Biochemist: How does a minibinder cover a patch where aromatic and aliphatic side chains lie among charges of both signs? That is the problem posed by the strands and loops of this site on a bacterial TfoX N-terminal domain-containing protein.

The target sequence is: MSSDPGFLEYVLDQLAMGPELEHKRLFGEYGLWLDGRIVALVCDDQLLVKPTDAGRELLGGAPPEVPPYPEARGWLLVEDLDDGEALRRLLRGTAAALPVAKGRKTRR

The starting binder is: HLIRFVMPVLDADRNLLGEVPVSIRSASEERRVIRRARKEFRREYRRAYGGEVDEDAMEDVLVLFGVGLKRVIREKLAQ

Modelled complex:
């Protein structure tokens, strides 16, 4: 079977971020968005966080990195899902480290 | 044999700009399919907005597409 809805529910319950964190099922896996930016993937019963130096530091400096697909860079594998406060800091820190969305959409 | 699906083309606000049909016949095509999807995303994005492609929006879509493709290959094409 592809994704396990129970795993996603556990991750969302641990995060306890309510509507601040959006999730969407795509191709049998899930993306997690914060502030309009994807910050994490839930796939293969793993939580993968978009790689940033802030995220690596919050995870102790050298977390496992897993490419979500063969040509992708590695994303940060979160192995400890039982500390919701740490998870929230990780996702918020990741979103803060991403470039600000320009909002410029050409109309030409 | 041949598996067909669709990649959405989304902007940074997740508005749907278009859809790109994609197909794959064997696991060996995985990298080619990803490269083609990236090219077609740019084409559809430019068609909708006429300017520079939002590379961050594109990569966000492609990571989800790539994860999904990897799963289809594992479950449907692994033998």
């Amino acid at each position: 079977m592809s994704s396990d809805p129970g795993f996603l529910e556990y991750v969302l319950d641990q995060l306890a971020m309510g509507p601040e964190l959006e999730h969407k099922r795509l191709f049998g896996e899930y993306g997690l968005w914060l502030d309009g930016r994807i910050v994490a993937l839930v796939c293969d019963d793993q939580l993968l966080v978009k790689p940033t130096d802030a995220g690596r530091e919050l995870l102790g400096g050298a977390p496992p990195e897993v490419p979500p697909y063969p040509e992708a860079r590695g994303w940060l594998l979160v192995e400890d899902l039982d500390d919701g406060e740490a998870l929230r800091r990780l996702l918020r820190g990741t979103a803060a480290a991403l470039p600000v969305a320009k909002g410029r959409k050409t109309r030409r | 044999h041949l598996i067909r699906f669709v990649m959405p083309v989304l902007d940074a606000d997740r508005n749907l700009l278009g859809e790109v049909p994609v197909s794959i016949r064997s696991a060996s095509e995985e990298r080619r399919v990803i490269r083609r999807a990236r090219k077609e995303f740019r084409r559809e994005y430019r068609r909708a907005y006429g300017g520079e492609v939002d590379e961050d929006a594109m990569e966000d879509v492609l990571v989800l597409f790539g994860v999904g493709l990897k799963r289809v290959i594992r479950e449907k094409l692994a033998q």

Structural biologist: Nothing here has been measured; the structures and all effects on binding are a model's predictions.

Biochemist: The first trial puts glutamate in place of Arg71, in the binder's second helix. What happens?

Structural biologist: The modelled interface improves, making this the current lead. Arginine rests against target Ser2, whereas glutamate meets target Phe27 and Glu29. It sits near like charges on the target's Glu29 and Asp44, but a new salt bridge from binder Arg74 to that Glu29 may compensate.

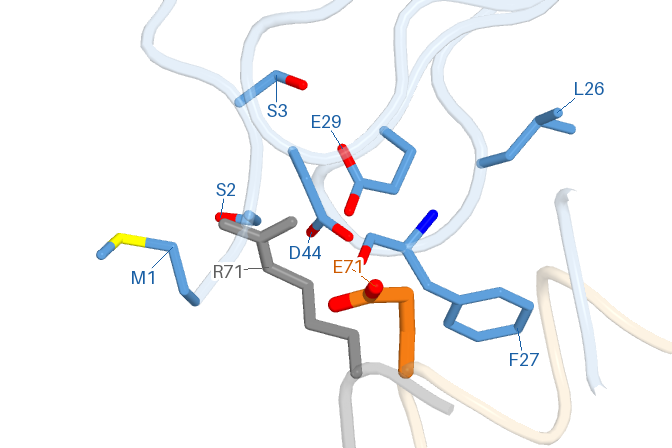
Glutamate in place of Arg71, with the old side chain gray, the new one orange and target residues, including Phe27, Glu29 and Asp44, blue. In every panel, a dashed line is a polar contact in that particular model; the discussion ignores those that don't recur across predictions.

Biochemist: What about alanine in place of Arg35 in the first helix, with arginine in place of Asp60 in the second?

Structural biologist: The pair is predicted to be severely damaging, and no reliable pose emerges. In the current lead, Arg35 pairs with target Glu71, and Asp60 with target Arg37 and Lys50. Arginine at 60 plausibly faces repulsion, though either change could contribute.

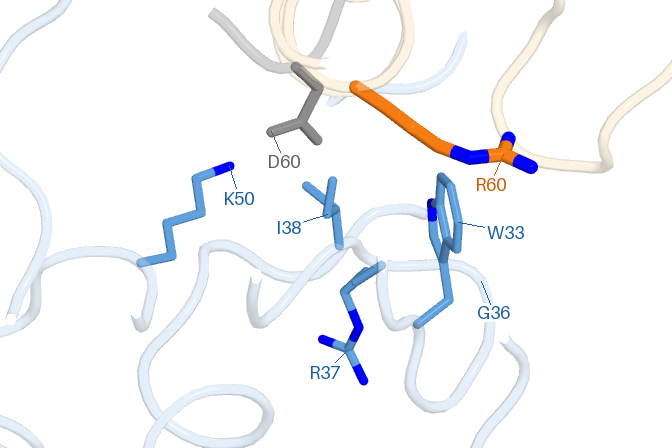
Arginine in place of Asp60, with target Arg37, Ile38 and Lys50.

Biochemist: And phenylalanine in place of Leu62, in the second helix, with arginine back in place of Glu71?

Structural biologist: This comes out ahead in the prediction, and both are kept. Arg71 forms a salt bridge with target Glu29 and a hydrogen bond to the backbone of target Phe27. The binder shifts, bringing its Pro8 and Leu10 onto that ring. Either residue at 62 only grazes target Tyr69, and neither change can be credited alone.

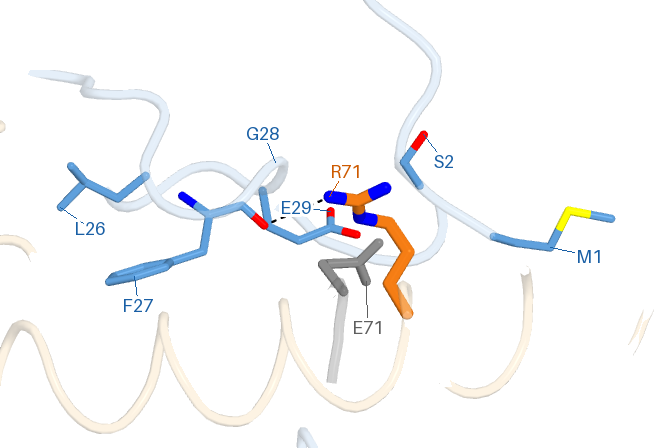
Arginine in place of Glu71, with target Ser2, Phe27 and Glu29.

Biochemist: How does asparagine in place of loop residue Arg14 fare, with isoleucine in place of Val61?

Structural biologist: It is predicted to be neutral, so the current lead stays. Asparagine keeps contact with target Leu26 but loses the hydrogen bond to the backbone of target Arg25. On the second helix, isoleucine trades the target's Leu26 for Trp33 while retaining Phe27, perhaps an even exchange.

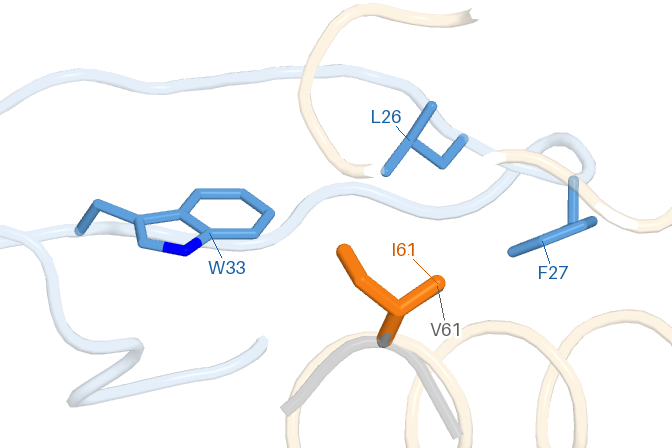
Isoleucine in place of Val61, with target Leu26, Phe27 and Trp33.

Biochemist: Suppose the second helix takes methionine in place of Val63 and tyrosine in place of Gly66.

Structural biologist: The modelled interface deteriorates sharply. Methionine keeps target Trp75 but leaves target Leu41, and both new side chains lie against target Tyr69. Although Tyr66 hydrogen-bonds to target Glu71, binder Ile34 and Arg35 lose packing on that loop. The added bulk may crowd out the first helix.

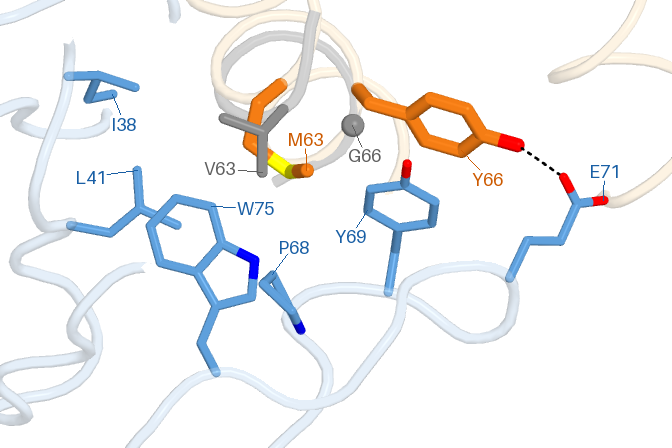
Methionine in place of Val63 and tyrosine in place of Gly66, with target Tyr69, Glu71 and Trp75.

Biochemist: What of phenylalanine in place of Asp60 and lysine in place of Leu64, along the same helix?

Structural biologist: That comes out far behind in the prediction, without a trustworthy pose. Leu64 normally nestles among target Leu26, Trp33, Ile38 and Leu41. Burying a charge there is probably costly, as is removing Asp60's salt bridges.

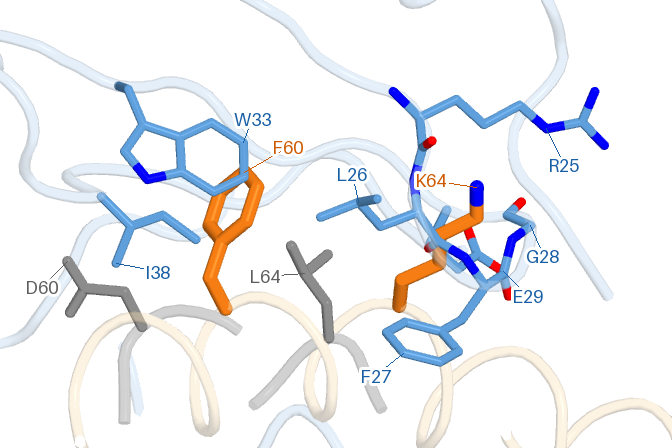
Lysine in place of Leu64 and phenylalanine in place of Asp60, laid onto the earlier pose, with target Leu26, Trp33 and Ile38.

Biochemist: And aspartate in place of Leu10, in the binder's strand, with alanine in place of Arg71?

Structural biologist: Together they are predicted to impair binding greatly. Aspartate gives up leucine's packing against target Phe27, alanine cannot pair with target Glu29, and the binder shifts. Either loss could matter.

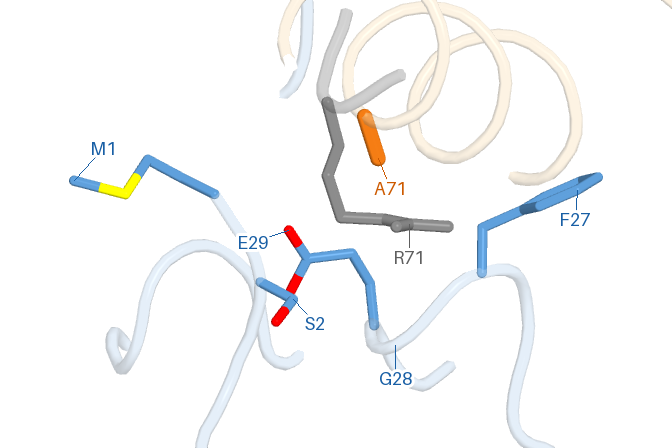
Alanine in place of Arg71, with target Met1, Phe27 and Glu29.

Biochemist: What follows from glutamate in place of loop residue Asp13 and phenylalanine in place of Tyr49, in the first helix?

Structural biologist: The changes are predicted to be strongly deleterious. Glutamate keeps the salt bridge to target Arg104 but loses the one to target Lys24. Phenylalanine reaches target Gly103, where tyrosine has no lasting contact, while binder Arg35 and Arg38 lose packing. These differences do not readily explain so large a drop.

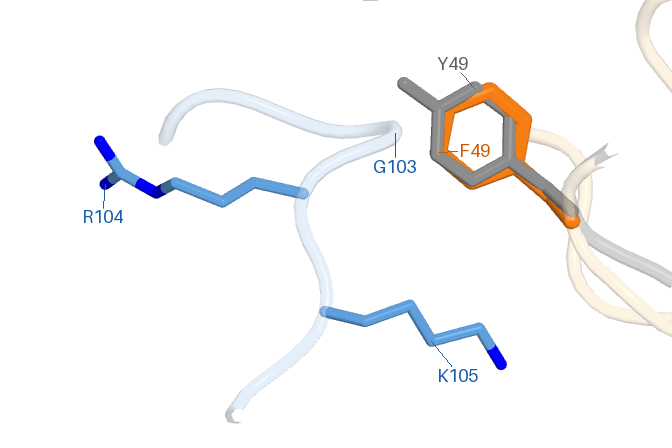
Phenylalanine in place of Tyr49, the old binder laid onto the new pose, with target Gly103, Arg104 and Lys105.

Biochemist: How about leucine in place of Asp60 and glutamate in place of Lys70, both in the second helix?

Structural biologist: This is predicted to be very damaging, and the binder cannot be placed with confidence. Lys70 ordinarily pairs with target Asp44 and hydrogen-bonds to the backbone of target Pro68. Reversing its charge while neutralizing Asp60 probably spoils charge matching at both positions.

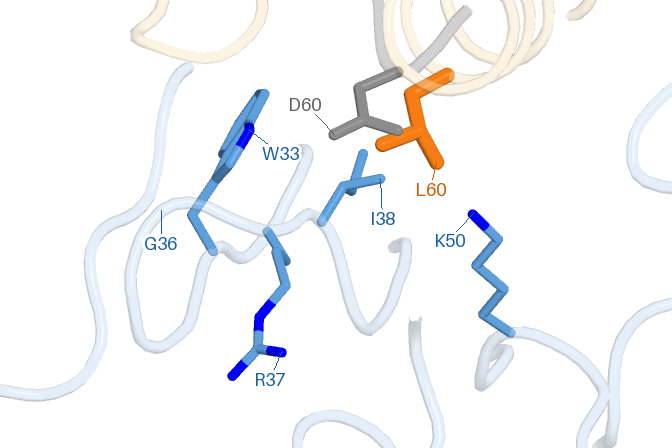
Leucine in place of Asp60, with target Arg37, Ile38 and Lys50.

Biochemist: And leucine in place of Tyr49, with aspartate in place of Glu52 in the following loop?

Structural biologist: These are predicted to be beneficial and carry forward. Neither new residue touches the target steadily, and before them only Glu52 brushes it. Elsewhere, binder Asp56 gains a salt bridge to target Arg37 and binder Leu64 reaches target Phe27, while bonds to target Lys24 disappear. Any benefit seems indirect.

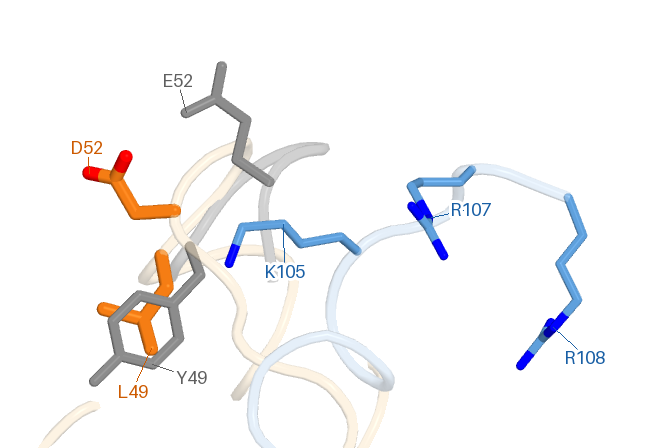
Aspartate in place of Glu52 and leucine in place of Tyr49, with target Lys105, Arg107 and Arg108.

Biochemist: What does leucine in place of Gly66 do alone?

Structural biologist: The modelled interface deteriorates markedly. Leucine presses on target Tyr69, which glycine only skims, and the binder moves, separating its Leu10 from target Phe27. Together with the tyrosine trial, this suggests little room at 66.

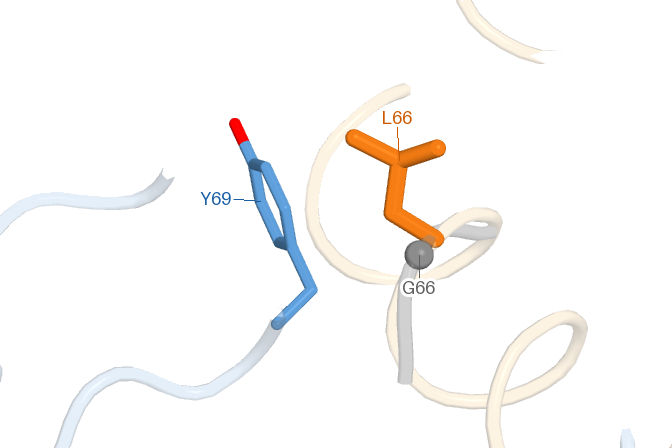
Leucine in place of Gly66, with target Tyr69.

Biochemist: What about alanine in place of both Asp56 and Val67, in the second helix?

Structural biologist: The pair is predicted to be tolerated, without displacing the current lead. Ala56 loses the salt bridge to target Arg37, and Ala67 keeps the target's Glu29 but not Cys43 or Pro68. A restored bridge from binder Asp13 to target Lys24 may offset this.

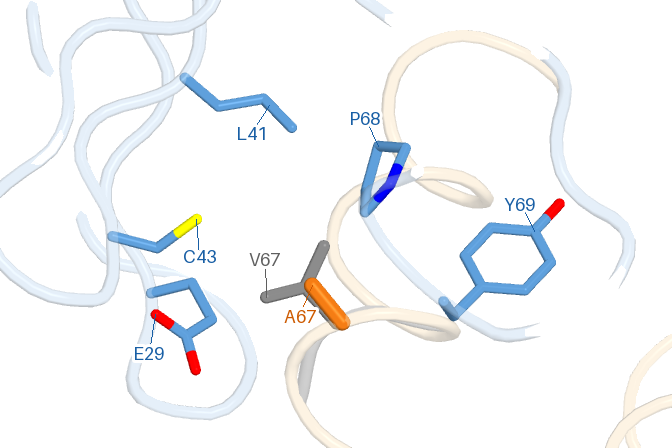
Alanine in place of Val67, with target Glu29, Cys43 and Pro68.

Biochemist: And alanine in place of Asp56 with leucine back in place of Phe62?

Structural biologist: That combination is predicted to improve binding and becomes the current lead. Alanine still rests on target Arg37, without the salt bridge, and neither residue at 62 has a steady partner. The contacts leave the gain unexplained.

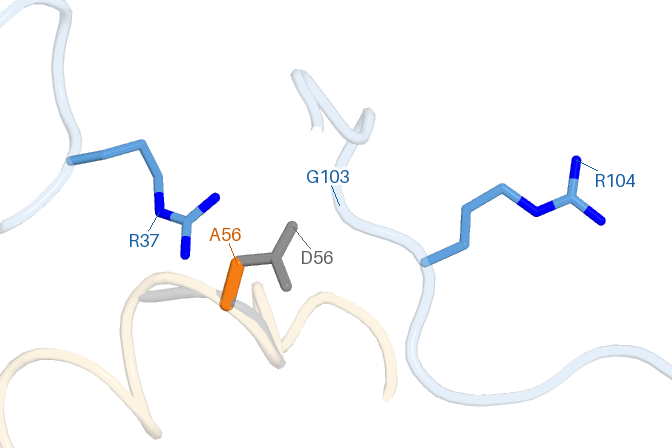
Alanine in place of Asp56, with target Arg37, Gly103 and Arg104.

Biochemist: How does methionine in place of Arg38 fare, with alanine in place of loop residue Val53?

Structural biologist: It comes out level in the prediction and is not kept. From the first helix, methionine still lies against target Tyr69, so arginine's hydrogen bond to that residue seems dispensable. Val53 has only a glancing contact with target Lys105 to lose.

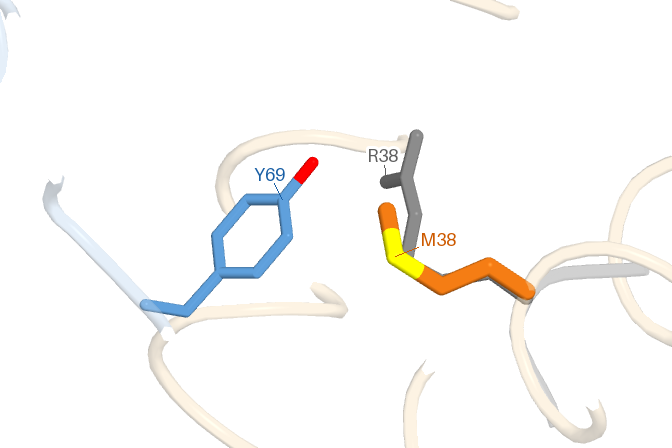
Methionine in place of Arg38, with target Tyr69.

Biochemist: Suppose there is aspartate in place of Pro8, in the strand, and isoleucine in place of Arg14.

Structural biologist: That is predicted to be highly deleterious. Proline's packing on target Phe27 goes, as do arginine's contacts with target Arg25 and Leu26. Neither replacement finds a stable partner, and the pose shifts. A carboxylate is probably a poor cover for an aromatic ring, but its effect is not isolated.

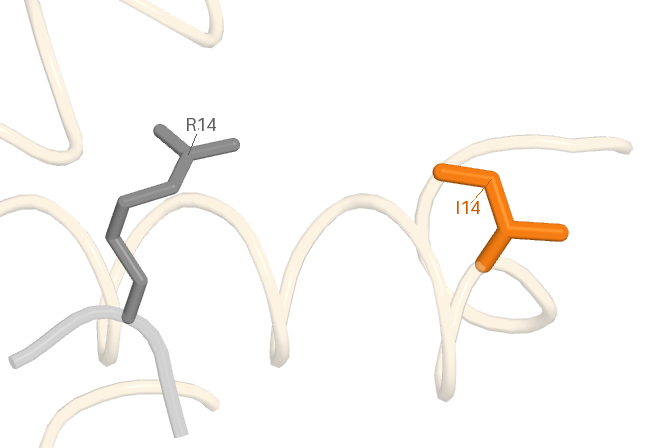
Isoleucine in place of Arg14, the old binder laid onto the new pose, with no target residue near enough to draw.

Biochemist: What if isoleucine in place of Arg14 comes with glutamine in place of Phe65, in the second helix?

Structural biologist: This also comes out far behind in the prediction. Isoleucine again has no steady contact, and glutamine scarcely reaches target Phe27, which Phe65 lies against. Binder Phe41 and Leu64 lose that ring too, suggesting a loosened hydrophobic cluster, though Ile14 could contribute in both trials.

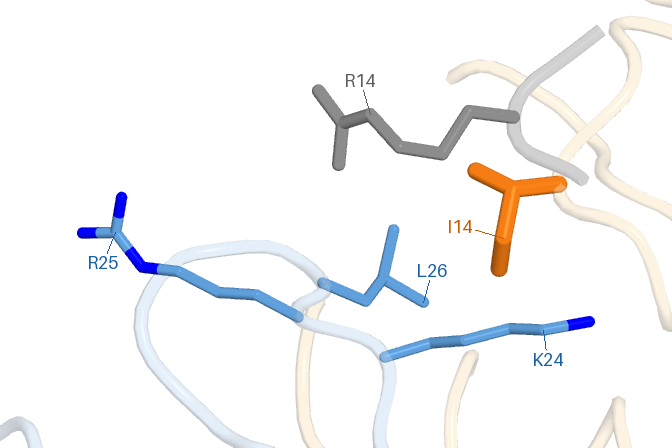
Isoleucine in place of Arg14, with target Lys24, Arg25 and Leu26.

Biochemist: And tyrosine in place of loop residue Ala12, with leucine in place of Ile34 in the first helix?

Structural biologist: The effect is predicted to be neutral, so neither is kept. Where alanine hardly touches, tyrosine hydrogen-bonds to target Glu22 and lies against target Lys24 and Trp33. Leucine keeps the target's Pro70 but loses Tyr69, so gains and losses may cancel.

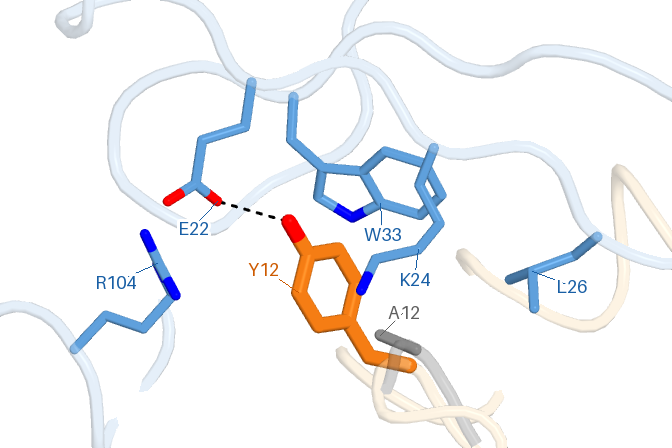
Tyrosine in place of Ala12, with target Glu22, Lys24 and Trp33.

Biochemist: What of threonine in place of loop residue Asp11 and tyrosine in place of Leu64?

Structural biologist: The modelled interface deteriorates. Position 11 skims target Leu26 either way. Tyrosine adds hydrogen bonds to target Trp33 and the backbone of target Lys24 and Gly31, but loses target Leu41. A larger, more polar ring may suit this pocket less well despite its extra contacts.

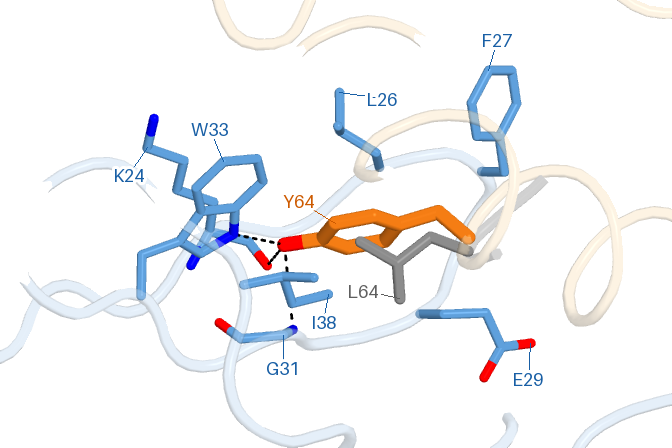
Tyrosine in place of Leu64, with target Lys24, Gly31 and Trp33.

Biochemist: How about phenylalanine in place of Arg31 and arginine in place of Phe41, both in the first helix?

Structural biologist: They are predicted to impair binding severely. Position 31 keeps its packing on target Pro70 and Glu71, whereas Arg41 loses phenylalanine's contact with target Phe27. That loss is the likelier cause, though the changes are not separated.

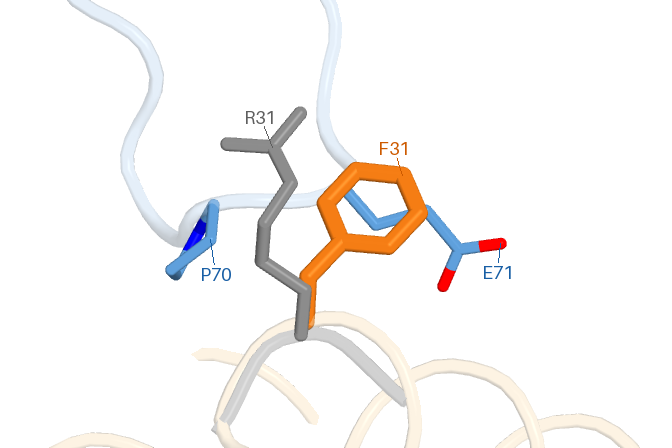
Phenylalanine in place of Arg31, with target Pro70 and Glu71.

Biochemist: Which design is best overall?

Structural biologist: The lead from the thirteenth trial, which comes out far ahead of the start in the prediction, with a confidently modelled interface. It has leucine in place of Tyr49, aspartate in place of Glu52 and alanine in place of Asp56; positions 62 and 71 are back to their starting residues.

Its sequence is: HLIRFVMPVLDADRNLLGEVPVSIRSASEERRVIRRARKEFRREYRRALGGDVDEAAMEDVLVLFGVGLKRVIREKLAQ

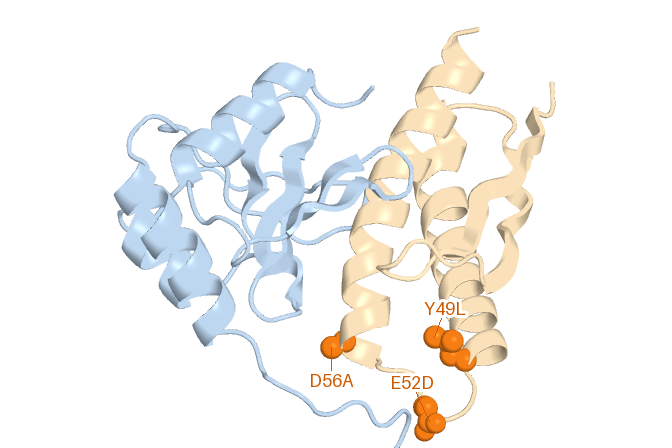
The final complex, with the target pale blue, the binder pale orange and side chains that differ from the start as orange spheres.

Biochemist: So what does this target want from a binder?

Structural biologist: The predictions favor a hydrophobic centre flanked by matched charges. Aliphatic Leu64 on the binder fills the pocket formed by target Leu26, Trp33, Ile38 and Leu41, while the binder's nonpolar Pro8, Leu10, Phe41 and Phe65 surround target Phe27. Around these, they favor an acid at binder position 60 facing target Arg37 and Lys50, and a base at 70 facing target Asp44. The first helix, including Ile34, lies along the target loop from Tyr69 to Glu71. Polar side chains appear to suit binder position 14, and long charged ones position 71, where both arginine and glutamate feature in leads.

They disfavor bulk at binder position 66, charged or polar replacements in the hydrophobic centre, and loss of the charges at 60 and 70. Only the first rests on a change made alone; the others are inferred from pairs. Extra contacts need not improve predicted binding, and the changes that survive lie at the margin of the interface, leaving its central side chains in place.